# Nanobody design against integration host factor

The target is integration host factor, a bacterial DNA-binding protein, from Eggerthellaceae. The sequence used may represent just one domain.

Target sequence: MSARKARAALKVRIKIGEVFVADAMAHPDAQDMRVKQFIMAFPGFGCARAEAVMRAAKIAETRRVRSLGTRQRSRLVEILAQG

The binder is a 117-residue nanobody (VHH).

Starting design: QVQLQESGGGLVQAGGSLRLSCAASGSVSGLNVMGWYRQAPGKQRELVAVIRGERTLYADSVKGRFTISRDNAKNTVYLQMDSLRPEDTAVYYCNANRGNYGGERYWGQGTQVTVSS

The predicted pose of the binder on its target:
């Protein structure tokens, strides 16, 4: 399965709520995603809201999921789990 | 606490059908996502189907053959399995998730499905 197809499959699982935020963030197919694109896979997180989340968590716009620090990961879990 | 009890597993010949049921009991409010996973010997547990409201998701290997459904009044999720193949042989586990994307996951003890050629 191509990397693009694998990422799309994960996004569908996120959208329906089958996977929790922490597990989605740890998933191999999420690691090379831009953090903004990862956040936007969750219901209710459009472009503007995703950018606000990244600012609140002090995440640079170009960051990929694999490069997130422990505090940033914890902050994202908190924000995204609330909806 | 939530208890999940699967039933309906068994031995069936290839091409046959089974219907699995999973009844949730205990503190069942807020179980938004329910689903079925399976694990064959020597393999990792894999998603089979999940349901949330009217939305469903199926593994590619079961699309068109399996149908997930839910009776909210009975807090019960079903998996209708048609056109069964030997490779569907596995322990099938019911799963329910409470609340949002960081809530609680619950698992049943599993029910064996064996499909003979």
């Amino acid at each position: 399965m191509s990397a693009r197809k694998a990422r799309a499959a994960l996004k569908v699982r996120i959208k329906i709520g089958e996977v929790f935020v922490a597990d989605a963030m740890a998933h191999p197919d999420a690691q090379d995603m831009r953090v903004k694109q990862f956040i936007m896979a969750f219901p209710g997180f459009g472009c503007a809201r995703a950018e606000a989340v990244m600012r609140a968590a002090k995440i640079a716009e170009t960051r990929r999921v694999r490069s997130l620090g422990t505090r940033q990961r914890s902050r994202l879990v908190e924000i995204l789990a609330q909806g | 606490q939530v208890q999940l009890q699967e039933s309906g597993g068994g031995l069936v010949q290839a091409g046959g059908s089974l219907r699995l049921s999973c009844a949730a009991s205990g503190s069942v409010s807020g179980l938004n996502v329910m689903g079925w996973y399976r694990q064959a010997p020597g393999k990792q547990r894999e998603l089979v189907a999940v349901i949330r409201g009217e939305r469903t998701l199926y593994a590619d290997s079961v699309k068109g053959r399996f149908t997930i459904s839910r009776d909210n009044a009975k807090n019960t999720v079903y998996l209708q399995m048609d056109s069964l193949r030997p490779e569907d042989t596995a322990v099938y586990y019911c799963n329910a998730n409470r609340g949002n994307y960081g809530g609680e996951r619950y698992w049943g003890q599993g029910t064996q499905v064996t499909v003979s050629s």

The site centers on a helix carrying the target's V12, R13, I14, K15 and I16, and on the loop after it, G17 to F20. Nearby lie V21, F42, P43 and the end of the chain. In the starting design, the binder's CDR2 covers I16, its framework meets E18, and its CDR3 runs along F20 and V21. Numbering is sequential along each chain and follows no antibody scheme.

All structures and binding outcomes here are computer predictions, not measurements. Each round modifies the incumbent, the best design so far, and is compared with it.

## Round 1: R52->S

The binder's R52, in CDR2, lies against the target's I16 and hydrogen-bonds to its backbone. Serine in its place causes a large predicted loss, and the starting design remains the incumbent.

The variant has no reliable placement on the target. Serine is probably too short to cover I16 or reach its backbone, two jobs that arginine's long chain and polar tip can do together.

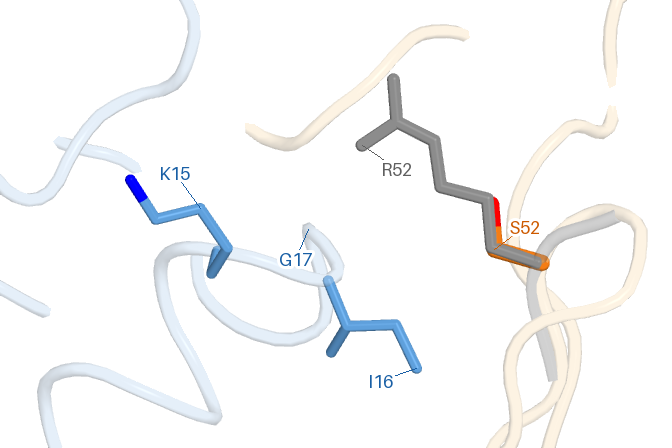
R52->S overlaid on the incumbent's pose near K15, I16 and G17, with the old side chain gray, the new one orange and target residues blue. Only one of the repeated predictions is pictured each time, with dashes for its possible hydrogen bonds; a bond that most other predictions lack is treated as absent in the text.

## Round 2: Y101->I

Y101, in CDR3, contacts the target's I14, G17, V21, F42 and P43. It hydrogen-bonds to the backbone of I14 and K15 and pairs backbone to backbone with V21. With isoleucine, predicted affinity is essentially unchanged, so tyrosine stays.

I101 keeps the V21 pairing and the F42 contact and picks up L80, while the binder's N97 gains a hydrogen bond to the G17 backbone. Tyrosine's other contacts disappear. Main-chain pairing and a hydrophobic side chain may be enough here.

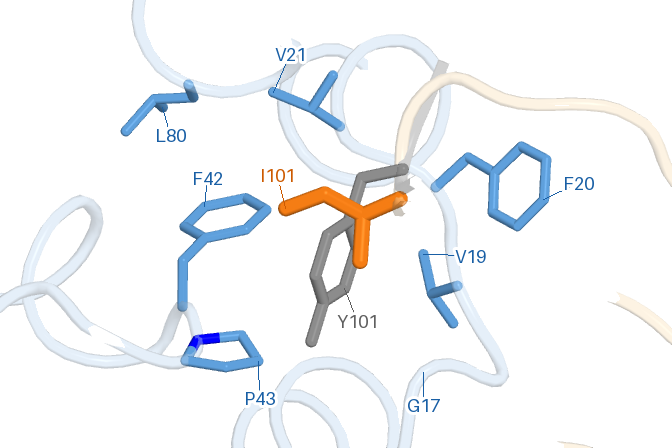
Y101->I among the target's G17, V19, F20, V21, F42, P43 and L80.

## Round 3: T56->F

T56, in CDR2, only grazes the target's I16. Phenylalanine makes no appreciable difference to predicted binding and is not kept.

The ring also just brushes I16, so its extra hydrophobic surface apparently finds little to bury.

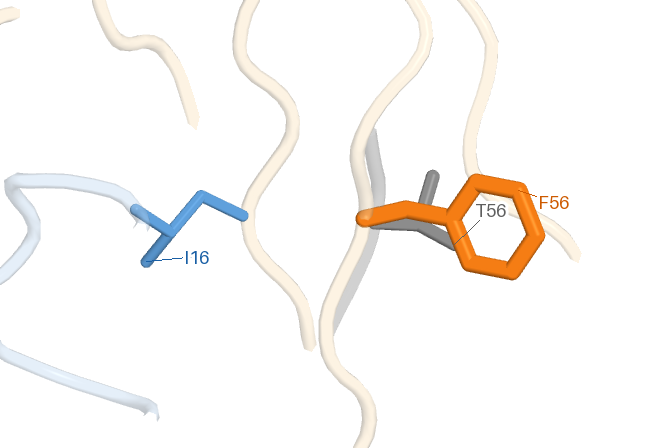
T56->F beside the target's I16.

## Round 4: V50->H + N97->G + R105->H

V50, in CDR2, sits against the target's I16 and E18. In CDR3, N97 and R105 both contact F20, and R105 hydrogen-bonds to the E18 backbone. Predicted affinity decreases sharply, and the set is dropped.

No dependable complex emerges. Histidine may crowd position 50 and fall short at 105, while glycine offers F20 no side chain, but these effects cannot be separated.

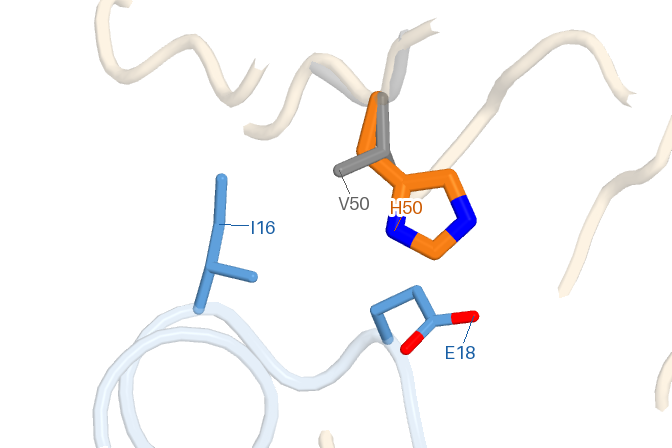
V50->H overlaid on the incumbent's pose near the target's I16 and E18.

## Round 5: R52->P

Proline replaces the arginine that covers the target's I16 and bonds to its backbone. The substitution is predicted to impair binding severely, and R52 stays.

The model cannot place this variant with confidence. Like serine, proline lacks arginine's reach. It also has no hydrogen-bond donor and may distort CDR2.

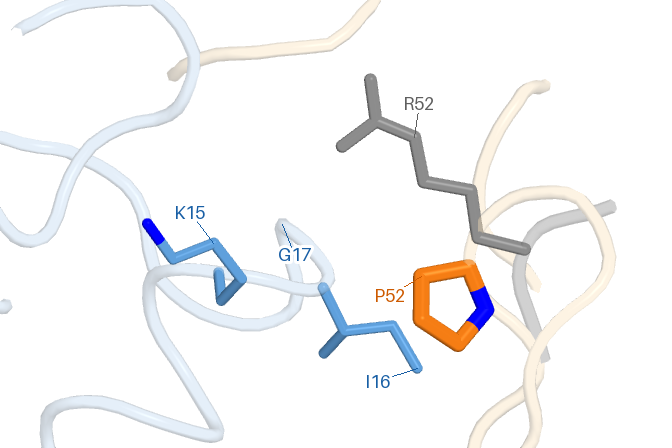
R52->P overlaid on the incumbent's pose near the target's K15, I16 and G17.

## Round 6: R52->F + T56->I + G102->N

Alongside R52 and its bond to the target's I16, this round changes two marginal residues: T56, near I16, and CDR3's G102, near F20 and A81. The result is a large predicted loss, leaving the incumbent in place.

The binding mode is uncertain. Phenylalanine cannot supply arginine's hydrogen bond, which makes it a likely cause given rounds 1 and 5, though the other substitutions may contribute.

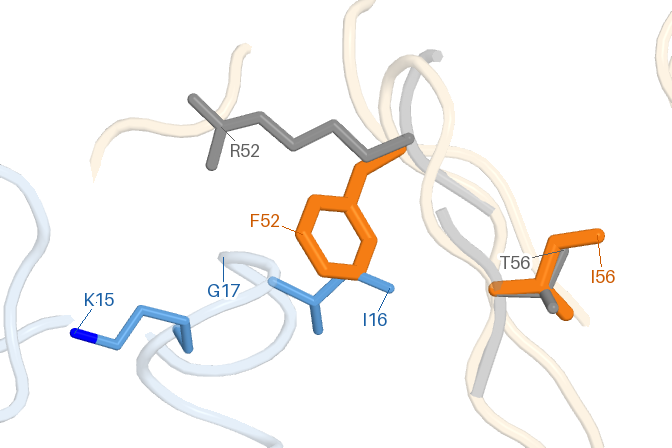
R52->F + T56->I overlaid on the incumbent's pose near the target's K15, I16 and G17.

## Round 7: V50->L + Y101->E + G103->T

V50 touches the target's I16 and E18, Y101 lies against a largely nonpolar patch including V21, F42 and P43, and CDR3's G103 skims F20. Predicted affinity falls steeply, and none of the three is kept.

There is no trustworthy pose to inspect. Glutamate would bring a charge to a patch that accepts tyrosine or isoleucine, a plausible cost that this combination does not isolate.

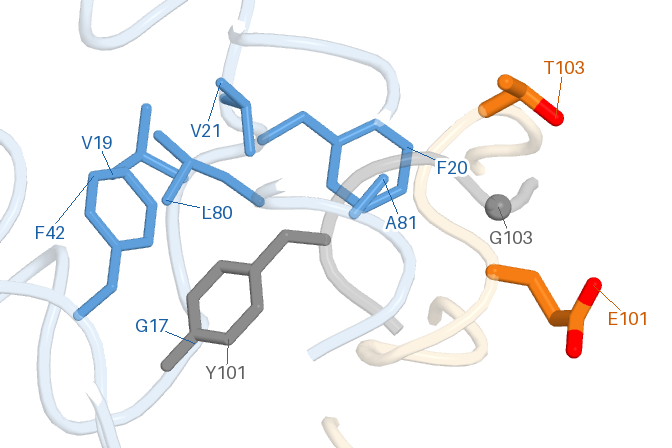
Y101->E + G103->T overlaid on the incumbent's pose near the target's G17, V19, F20, V21, F42, L80 and A81.

## Round 8: R52->Y + R55->N + T56->S

All three CDR2 residues border the target's I16: R52 covers it and bonds to its backbone, R55 rests against it, and T56 hardly reaches it. Together the substitutions are predicted to weaken binding greatly and are discarded.

The variant finds no convincing position. Removing both arginines may uncover I16, and tyrosine's rigid ring may be unable to reproduce the R52 hydrogen bond.

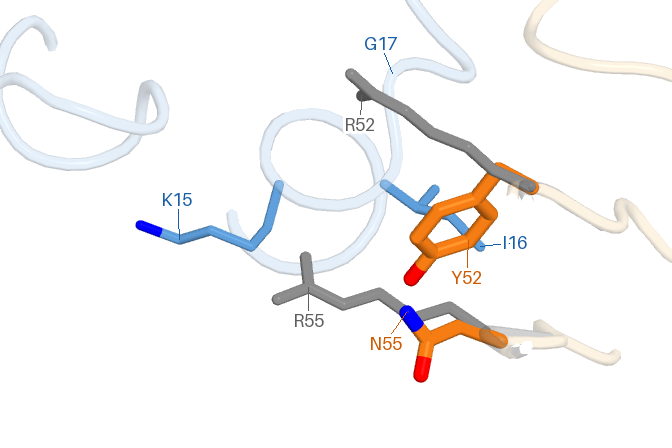
R52->Y + R55->N overlaid on the incumbent's pose near the target's K15, I16 and G17.

## Round 9: E54->D + L57->Y + E104->V

In CDR2, E54 makes no stable target contact, while L57 lies on the target's V12, R13 and I16. E104, in CDR3, brushes F20. Predicted affinity increases greatly, and this variant becomes the incumbent, with all three substitutions carried forward.

Y57 contacts A9, V12 and R13, trading I16 for a residue farther along the helix. D54 still has no lasting contact, and V104 remains marginal. Elsewhere, the binder's L47 reaches R13 and its N100 hydrogen-bonds to the backbone of I14 and V19, while Y101 gives up its contacts with I14 and K15.

A broad ring lying along the helix is an appealing explanation. However, removing a negative charge at 104, near a loop bearing the target's E18, could also help, and no substitution can be credited alone.

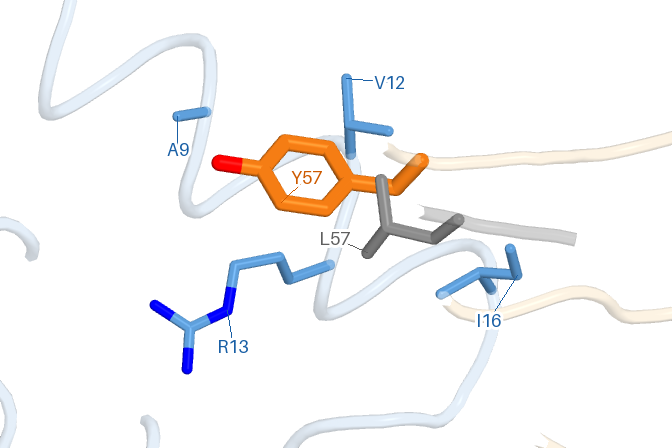
L57->Y beside the target's A9, V12, R13 and I16.

## Round 10: V50->R + R55->Q + G103->I

In the new incumbent, V50 contacts the target's I16 and E18, R55 contacts K15 and I16, and G103 sits at the edge of F20. The combination brings a large predicted loss and is not adopted.

No pose is well supported. Arginine could in principle pair with E18, but may be too bulky for valine's space. Each variant enlarging V50 has fared badly, though always with other substitutions present.

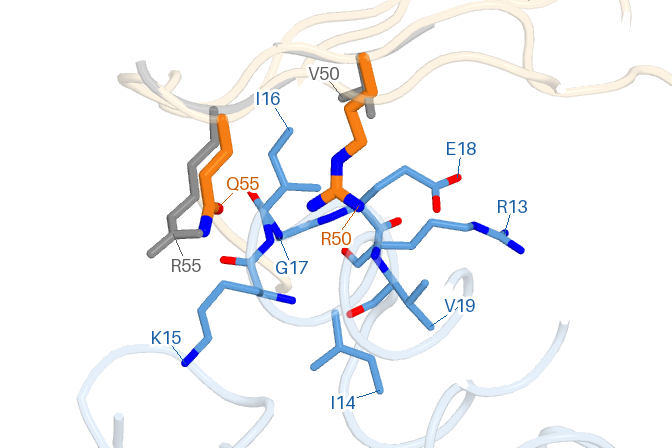
V50->R + R55->Q overlaid on the incumbent's pose near the target's R13 to V19.

## Round 11: T56->N

T56 now lightly touches the target's V12 and I16. With asparagine, predicted affinity decreases substantially, so threonine stays.

N56 grazes only I16. In CDR3, N100 loses its hydrogen bonds to the backbone of I14, V19 and V21, while Y101 recovers its contacts with I14 and K15. The local contacts do not explain so large an effect, especially as phenylalanine was tolerated here in the starting design.

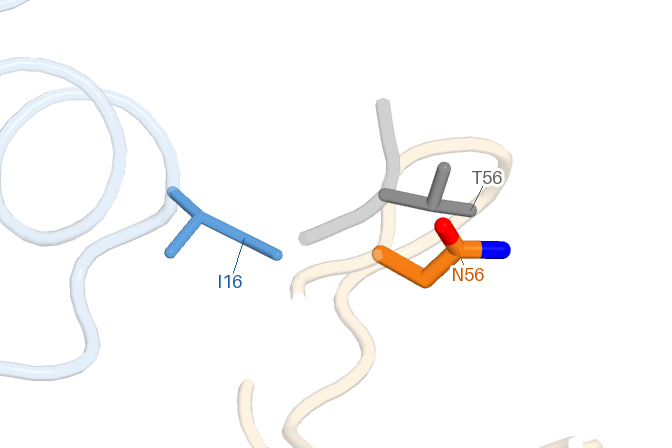
T56->N beside the target's I16.

## Round 12: R55->Y

R55 rests against the target's K15 and I16. Tyrosine is predicted to impair binding strongly and is not retained.

Y55 touches the same two residues, but the binder's Y57 loses A9 and its N100 loses the hydrogen bond to V19. The rigid ring may shift how CDR2 sits on the helix.

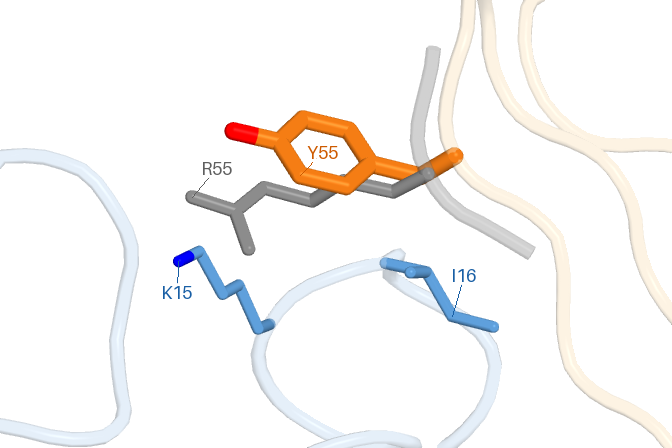
R55->Y beside the target's K15 and I16.

## Round 13: Y57->R + G103->E + R105->L

Y57 spans the target's A9, V12 and R13, and G103 is just within reach of F20. R105 contacts F20 and bonds to the E18 backbone. A large predicted loss follows, and the incumbent stands.

The complex cannot be modelled reliably. Arginine at 57 would put a positive charge near the target's R13, and leucine at 105 cannot make arginine's hydrogen bond. Either could matter, as could the added glutamate.

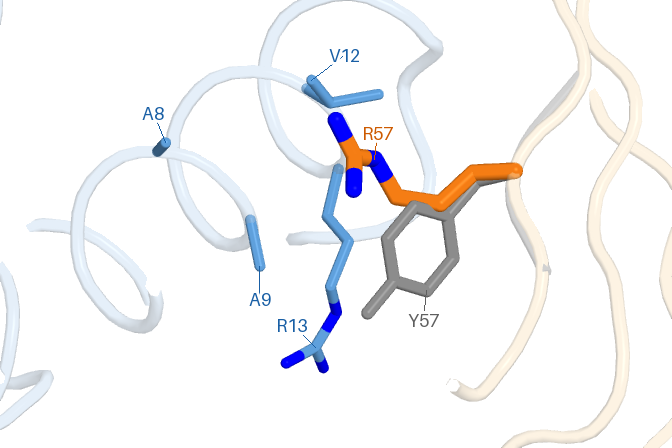
Y57->R overlaid on the incumbent's pose near the target's A8, A9, V12 and R13.

## Round 14: G103->H

G103 makes only glancing contact with the target's F20. Predicted affinity holds about level with histidine, and glycine is retained.

H103 is equally peripheral. The position evidently has room for a side chain, suggesting that added bulk here is not what undermined rounds 7, 10 and 13.

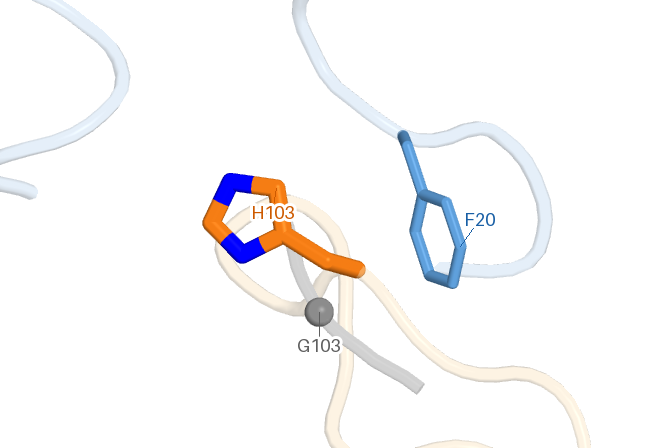
G103->H beside the target's F20.

## Round 15: N97->Y

N97 lies against the target's F20. Tyrosine produces a large predicted loss, so asparagine stays.

The variant lacks a credible pose. Although two aromatic rings can stack, there may be too little room for tyrosine against the target's loop. A compact polar residue seems a better fit.

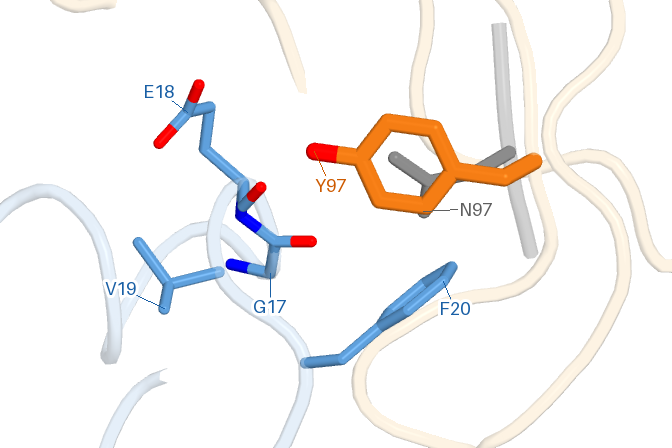
N97->Y overlaid on the incumbent's pose near the target's G17, E18, V19 and F20.

## Round 16: R55->L

Leucine replaces the arginine lying against the target's K15 and I16. This gives a clear predicted gain, and the variant becomes the incumbent.

L55 keeps both contacts, and N97 gains a hydrogen bond to the G17 backbone. N100 exchanges its bonds to I14, V19 and V21 for backbone pairing with Q82 and contact with G83. Leucine plausibly suits I16 and the aliphatic stem of K15 while removing a like charge beside that lysine. Tyrosine also removes the charge yet fares badly, so shape probably matters too.

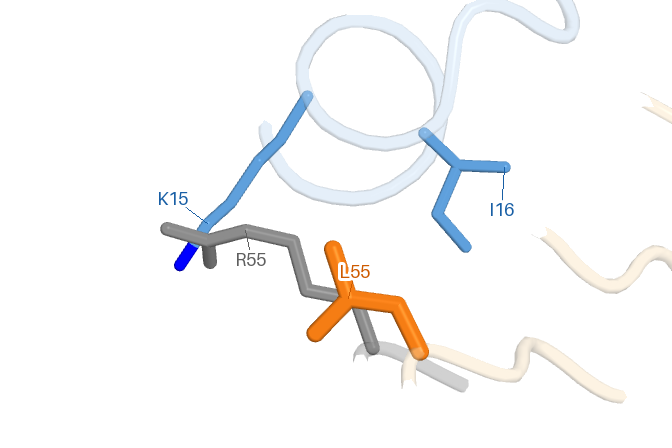
R55->L beside the target's K15 and I16.

## The resulting design

The best design overall comes from round 16 and carries E54->D + R55->L + L57->Y + E104->V. Its modelled interface is confident, and its predicted affinity is far above that of the start.

Final design: QVQLQESGGGLVQAGGSLRLSCAASGSVSGLNVMGWYRQAPGKQRELVAVIRGDLTYYADSVKGRFTISRDNAKNTVYLQMDSLRPEDTAVYYCNANRGNYGGVRYWGQGTQVTVSS

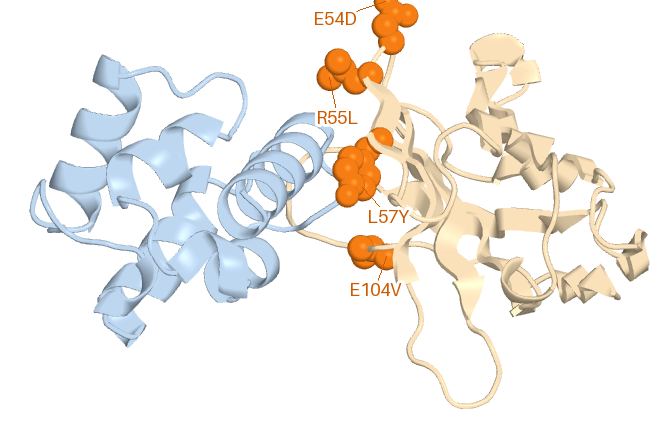
The final complex, with the target pale blue, the binder pale orange and side chains differing from the start shown as orange spheres.

## What this target wants

The predictions favor a close, largely hydrophobic cover for the target's I16, supplied by the binder's V33, V50, R52 and L55. Arginine at 52, which also bonds to the I16 backbone, is present in every well-ranked design. Leucine is preferred at 55. Tyrosine at 57 covers A9, V12 and R13, although its predicted benefit is inseparable from D54 and V104.

Along the target's loop, the modelled interface relies on polar partners: the binder's Y37 bonds to E18, N97 to the G17 backbone and R105 to the E18 backbone, with the latter two also contacting F20. Position 101 pairs with the V21 backbone and meets F42, where tyrosine and, in the starting design, isoleucine both serve. Salt bridges link the binder's D60 to K5 and its R105 to D23.

The predictions argue against replacing R52, against tyrosine at 55 or 97, and against asparagine at 56. With less certainty, since these appear only in combinations, they also disfavor enlarging V50, placing a charge at 57 or 101, and giving up R105.